Nanobody mutations against a Pseudomonadota cold-shock protein

The target is a cold-shock protein from Pseudomonadota, with the sequence: MSTGIVKWFNSTKGYGFIQPDDGSADVFLHISAVERAGMSNIGEGKKVSFDVERGRTGKTAAVNLTAL

The starting nanobody, numbered sequentially along its chain, is: QVQLVESGGGLVQAGGSLRLSCAASGSLAGIDFLGWYRQAPGKQRELVAVIYDSGSTIYADSVEGRSTISSDNAKNTVYLQLSSLKPEDTAVYYCNALRLPSPRRRNPADYWGQGTQVTVSS

A model of the two together, with the target as the first chain:
Amino acid sequence: MSTGIVKWFNSTKGYGFIQPDDGSADVFLHISAVERAGMSNIGEGKKVSFDVERGRTGKTAAVNLTAL
Amino acid sequence: QVQLVESGGGLVQAGGSLRLSCAASGSLAGIDFLGWYRQAPGKQRELVAVIYDSGSTIYADSVEGRSTISSDNAKNTVYLQLSSLKPEDTAVYYCNALRLPSPRRRNPADYWGQGTQVTVSS
């Protein structure tokens, strides 16, 4: 489990990025993770907790999102 | 660099089924998210289903239990099987492919098809 702040999110494109609190690289955030968490708004500055899911190519995305 | 073309839409009676296809003109290798969205007249485009590169799938509540997203990388094609169709499923359905940033590409790249009309009659 990681924590961070939404850096930006574009609802028209359906994605954005989280800036982790530990200073590691930005984590990709897909709209499906936002919707699965039941959140109706998400934007720059929202504090969140999340897990990192790694795909087969080694790229990562946020999952199990929760508003803090 | 990836062009997406949807097909398989049409007019269908309520309770029917359709299989939508999305053919990619380029390789889907390196694509991290494959998905389907839809837009009904006067409404915003909404997620229908997505496959993460990990194999995880997420469906919108409105279609969960009635839809299946899948991909065939050998054919560079993604599919959406819809069943138990309802008039509220009437929309233009769009295929979407998304490539995540990497050391060689700092920005995400998203690709959209032109859409295929699905009309469900009562």

All structures and binding outcomes here are computed predictions, and none has been checked by experiment.

The first mutant combines F33L, D53N and L98Q and is predicted to diminish binding sharply. In the starting design, which serves as the baseline, the binder's Phe33 in CDR1 rests against target Phe28, His30 and Ala61. Its Asp53 in CDR2 hydrogen-bonds with target Arg56, and its Leu98 in CDR3 lies on target Tyr15 and Phe28. The mutant cannot be placed reliably on the target. Losing a ring and putting a polar amide against aromatic residues could both be costly, but the effects cannot be separated.

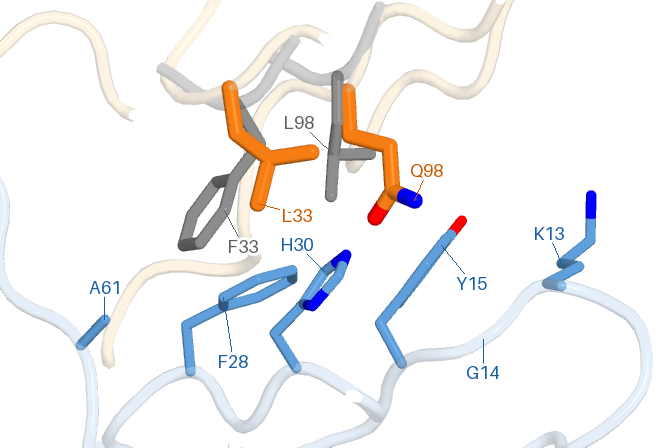
F33L and L98Q laid onto the baseline pose near target Tyr15, Phe28, His30 and Ala61, with old side chains in gray, new ones in orange and target residues in blue. Dashes in these pictures mark polar contacts in a single prediction; the text goes by what most predictions agree on, which may be fewer bonds.

V50H, in CDR2, is predicted to diminish binding. The binder's Val50 offers a small nonpolar surface to target His30, whereas the histidine mutant has no dependable bound model. A larger, more polar ring probably fits this spot poorly.

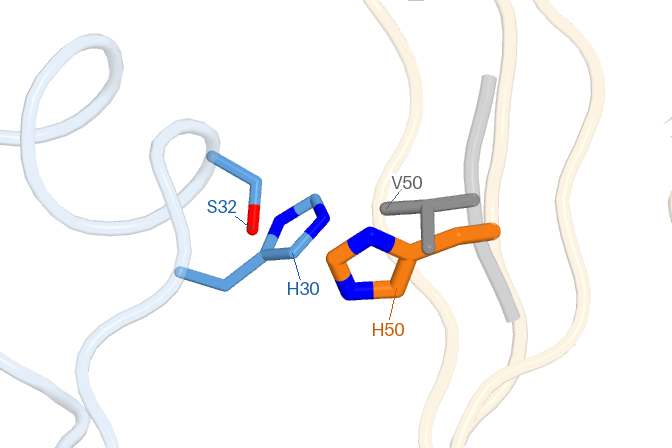
V50H beside target His30 and Ser32.

Together, S56D, L100W and S102T are predicted to diminish binding greatly. In the baseline, the binder's Ser56 hydrogen-bonds to target Glu53. Its Leu100 sits against target Phe28 and Lys59, with a backbone hydrogen bond to the lysine, which its Ser102 only grazes. The mutant's position is uncertain. Aspartate may repel the glutamate and tryptophan may crowd the leucine's site, though neither is tested alone.

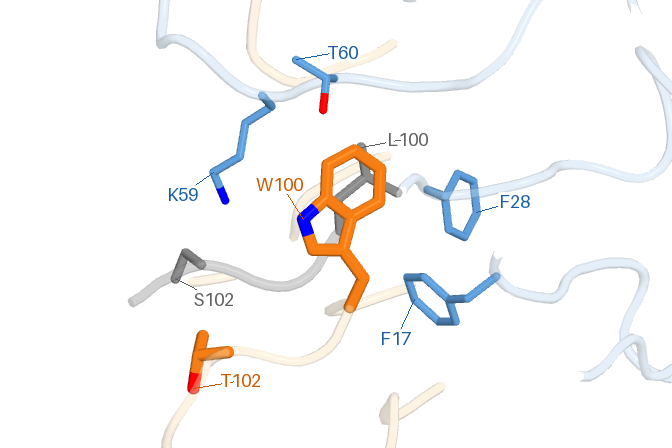
L100W and S102T with target Phe17, Phe28, Lys59 and Thr60.

Y52G is also predicted to diminish binding by a wide margin. The binder's Tyr52 in CDR2 makes a hydrogen bond to target Ser32, and with glycine no convincing complex emerges. Removing the whole side chain likely leaves a gap and makes the loop more flexible.

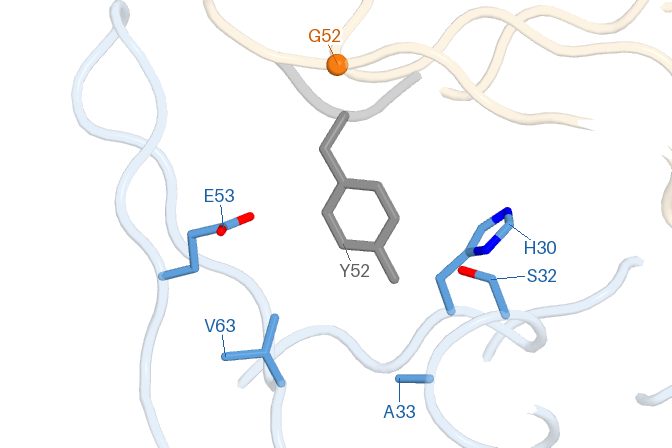
Y52G laid onto the baseline pose near target His30, Ser32 and Glu53.

S54Y is predicted to boost binding. The binder's Ser54 in CDR2 hydrogen-bonds to target Glu53, while tyrosine instead leans on target Arg56, a pairing that may benefit from the flat faces of the ring and the guanidinium group. Elsewhere, the binder's Asp110 gains a hydrogen bond to target Tyr15 and closer contact with target Lys13, although its Phe33 slips off target Phe28 and Ala61. The gain may therefore reflect a wider rearrangement. This mutant becomes the baseline.

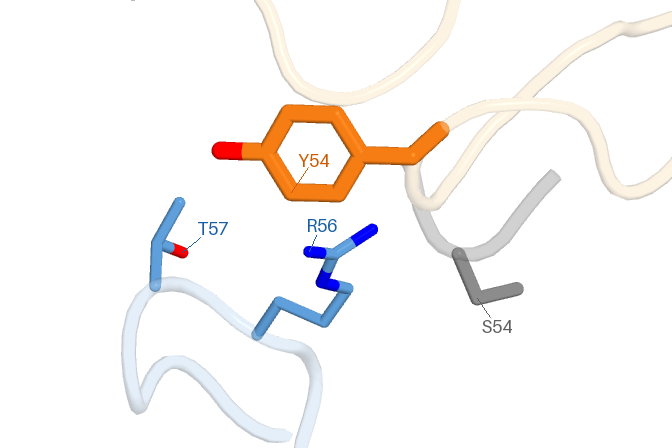
S54Y with target Arg56 and Thr57, the previous binder laid onto the new pose.

On this baseline, Y52F is predicted to diminish binding severely. The binder's Tyr52 now only brushes target Arg36 and Glu53, and phenylalanine settles against that glutamate. The binder's Phe33 regains target Phe28, but its Asp110 loses the newly acquired contacts with target Lys13 and Tyr15. These changes do not readily explain so large a drop from removing a hydroxyl group.

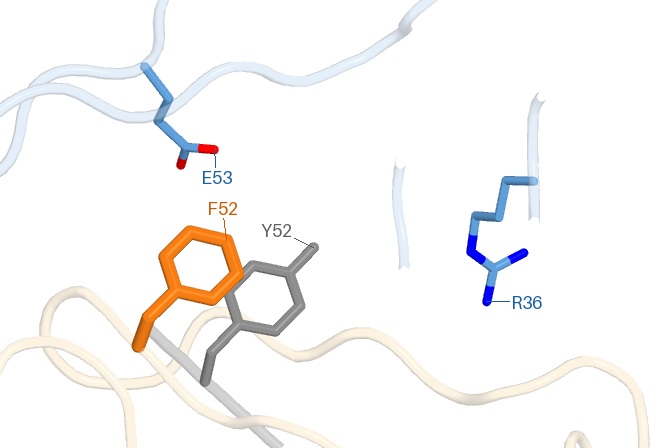
Y52F near target Arg36 and Glu53.

A steep fall in binding is predicted for L98F. The binder's Leu98 nestles among target Tyr15, Phe28 and His30, and the phenylalanine mutant has no trustworthy placement. Although an aromatic residue might seem a natural partner for these rings, the space probably suits a more compact side chain.

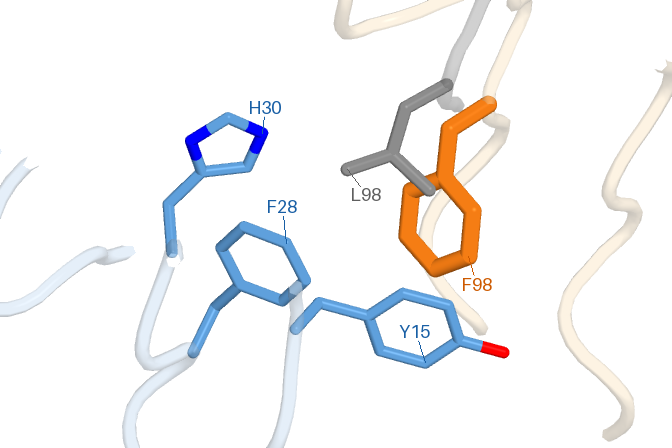
L98F among target Tyr15, Phe28 and His30.

S102E, in CDR3, is predicted to diminish binding. The binder's Ser102 touches target Lys59, and glutamate turns that contact into a salt bridge. Meanwhile, the binder's Asp32 stops packing against the same lysine, its Tyr37 loses a hydrogen bond to target His30, and its Asp110 sits less closely against target Lys13. The added charge pair, along with new hydrogen bonds nearby, apparently fails to repay these losses.

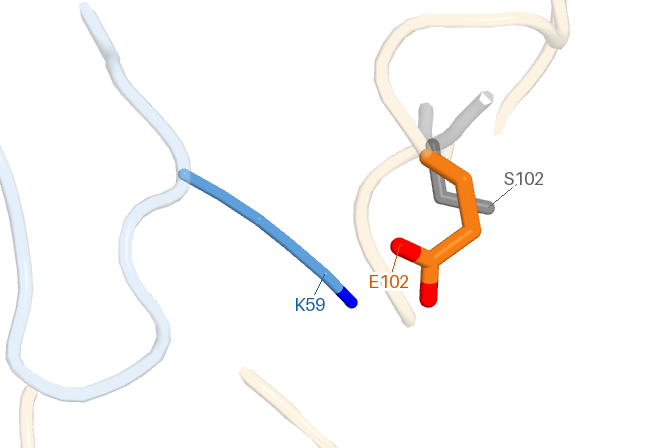
S102E beside target Lys59.

With I58F, the prediction is a boost in binding. The binder's Ile58 in CDR2 lies against Ser32 and Arg36 on the target's helix, and phenylalanine keeps both while also reaching target Glu35. The broader ring plausibly covers more of the helix, including the nonpolar stems of its charged side chains. The binder's Tyr37 gives up its hydrogen bond to target His30. The baseline now carries S54Y and I58F.

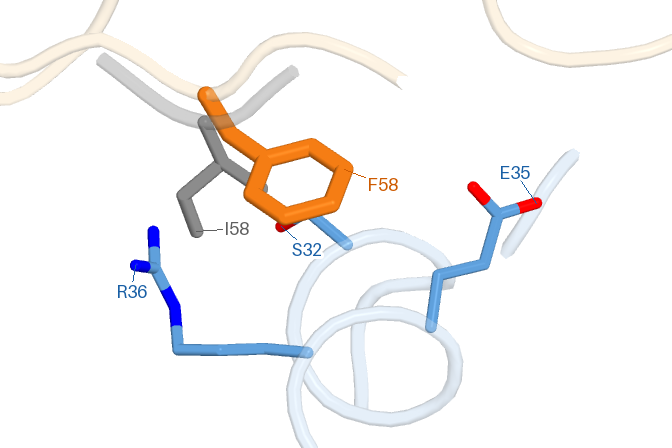
I58F against target Ser32, Glu35 and Arg36.

D32W is predicted to diminish binding drastically. The binder's Asp32 in CDR1 lies against target Lys59 and forms a salt bridge with it, while the tryptophan mutant finds no well-defined position. The mutation removes the complementary charge and adds considerable bulk, and either could be responsible.

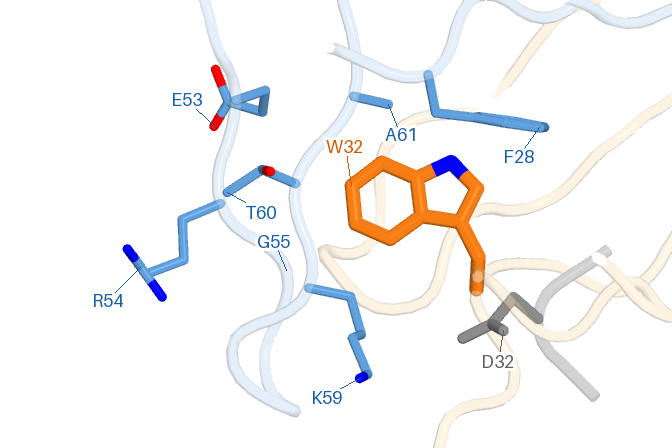
D32W with target Phe28, Lys59 and neighboring residues.

The combination of F33Y, P108N and D110R is predicted to diminish binding heavily. In the baseline, the binder's Phe33 touches target His30, and its Pro108 in CDR3 rests on target Tyr15, Phe17 and Phe28. Its Asp110 forms a salt bridge with target Lys13 and a hydrogen bond with target Tyr15. No reliable complex is obtained. Arginine would bring a positive charge toward the lysine and asparagine would cover the rings less well, but the loss cannot be assigned to one mutation.

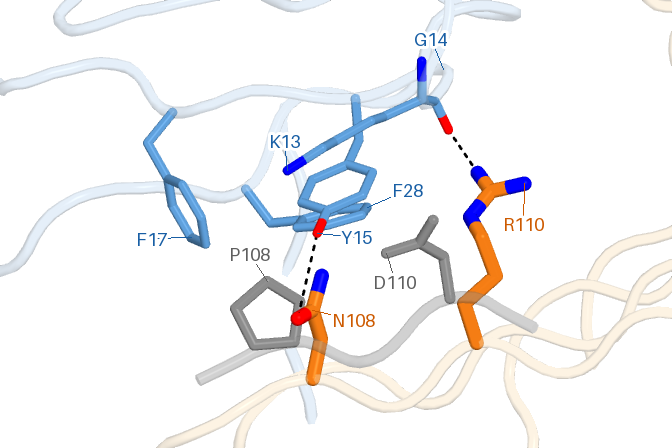
D110R and P108N near target Lys13, Tyr15, Phe17 and Phe28.

Repeated with Phe58 present in the binder, S102E is again predicted to diminish binding. Glutamate once more replaces serine's simple contact with a salt bridge to target Lys59. This time the binder's Pro101 leaves target Phe28, and its Asp110 loses both its packing on target Lys13 and its hydrogen bond to target Tyr15. The recurring change at the binder's Asp110 suggests that the glutamate disturbs how the rest of CDR3 sits.

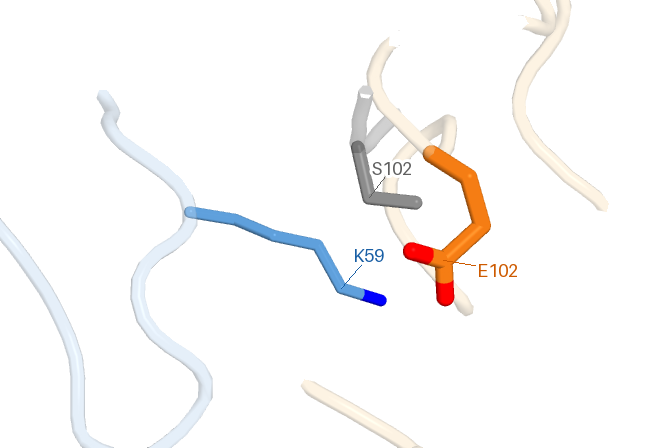
S102E next to target Lys59.

Y52F, retried on the current baseline, is predicted to leave binding essentially unchanged. The binder's Tyr52 has only a glancing contact with target Arg36, whereas phenylalanine rests on target Ser32, and the binder's Tyr54 picks up target Gly55. The earlier Y52F mutant differs only in having isoleucine at position 58, so the effect of this mutation appears to depend on its neighbors. The baseline keeps its tyrosine.

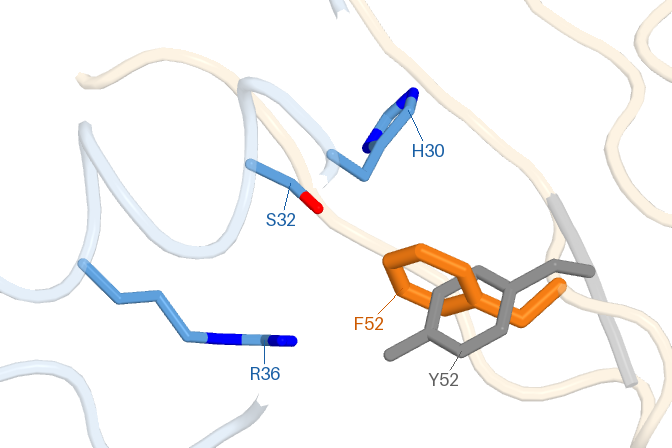
Y52F with target His30, Ser32 and Arg36.

Combining Y52F with Y54S and L98I is predicted to boost binding substantially. Where the binder's Tyr52 skims target Arg36, Phe52 now lies against target Glu53, Arg54, Gly55 and Ala61. The binder's position 54 trades tyrosine's contacts with target Arg56 and Thr57 for the original serine's hydrogen bond to target Glu53. Its Ile98 keeps leucine's contacts with target Tyr15 and Phe28, and its Phe33 returns to target Phe28 and Ala61. The smaller serine may leave room for the phenylalanine to settle, but neither Y54S nor L98I is tested separately, so the gain belongs to the set. All three mutations enter the baseline.

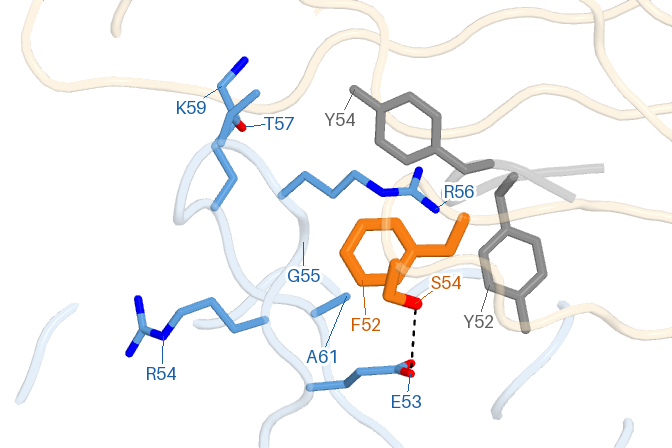
Y52F and Y54S with target Glu53, Arg54, Gly55, Arg56 and Ala61.

F58S, L100I and D110W together are predicted to diminish binding considerably. The binder's Ser58 scarcely reaches target Arg36 and Val63, giving up phenylalanine's coverage of the helix. Its Trp110 touches target Tyr15 and His30 but lacks aspartate's salt bridge to target Lys13 and hydrogen bond to target Tyr15. Its Ile100 preserves leucine's contacts with target Phe28 and Lys59, making the other two mutations the likelier causes, though none is isolated.

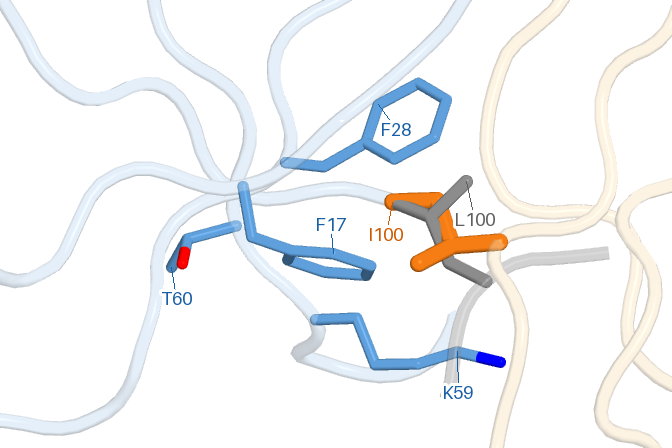
L100I near target Phe17, Phe28, Lys59 and Thr60.

For G30S, I98Y and P108S in combination, binding is predicted to diminish sharply. The binder's Gly30 in CDR1 makes a backbone hydrogen bond to target Lys59, its Ile98 contacts target Tyr15 and Phe28, and its Pro108 covers target Tyr15 and Phe17. The mutant's binding mode is unresolved. A ring at position 98 recalls the L98F result, but either serine could also contribute.

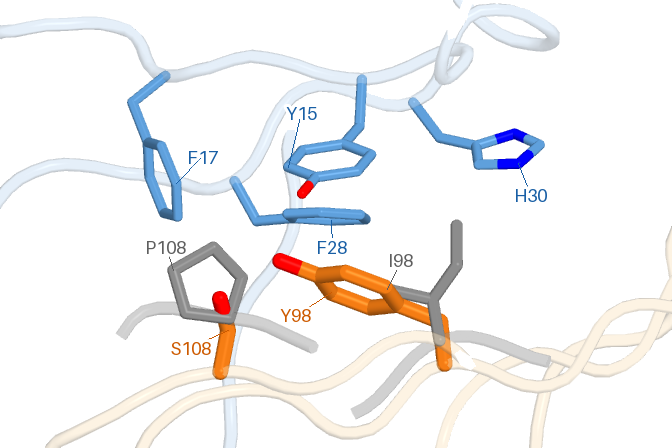
I98Y and P108S with target Tyr15, Phe17, Phe28 and His30.

F52L is predicted to diminish binding greatly. The binder's Phe52 spans target Glu53, Arg54, Gly55 and Ala61, while leucine makes only faint contact with the glutamate. The neighboring binder residue Asp53 also loses its packing on target Arg56 and its hydrogen bond to that residue's backbone. Leucine seems to lack the reach and flat shape needed here, so the baseline retains phenylalanine.

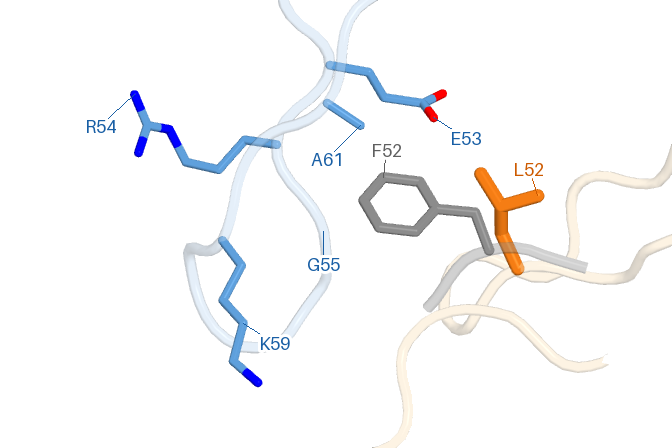
F52L near target Glu53, Arg54, Gly55, Lys59 and Ala61.

The best design overall differs from the start by Y52F, I58F and L98I, with position 54 back at serine. It has a confidently modelled interface and is predicted to bind much better than the starting nanobody. Its sequence is: QVQLVESGGGLVQAGGSLRLSCAASGSLAGIDFLGWYRQAPGKQRELVAVIFDSGSTFYADSVEGRSTISSDNAKNTVYLQLSSLKPEDTAVYYCNAIRLPSPRRRNPADYWGQGTQVTVSS

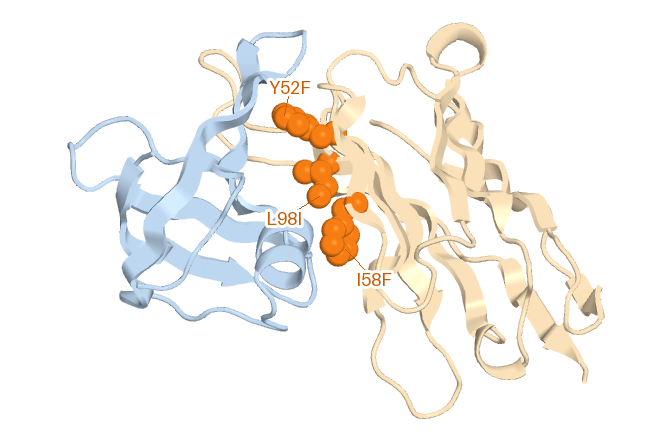
The final complex, with the target in pale blue, the binder in pale orange and side chains that differ from the start as orange spheres.

The predictions favor a binder that covers the target's aromatic face of Tyr15, Phe17, Phe28 and His30 with closely fitting nonpolar side chains. The binder's Phe33, Val50, Ile98, Leu100, Pro101 and Pro108 do this, although several are tested only in combination or not at all. Phenylalanine is favored at binder position 58, against the target's helix. It is also favored at position 52, against target residues 53 to 55 and Ala61, when accompanied by Ser54, Phe58 and Ile98. Around these contacts, the best model pairs binder Asp32, Asp53 and Asp110 with target Lys59, Arg56 and Lys13, respectively, while binder Ser54 and Ser56 hydrogen-bond to target Glu53.

In the binder, the predictions argue against an aromatic ring at 98, histidine at 50, tryptophan at 32, and glycine or leucine at 52. They also disfavor glutamate at 102, where an extra salt bridge comes with lost contacts elsewhere.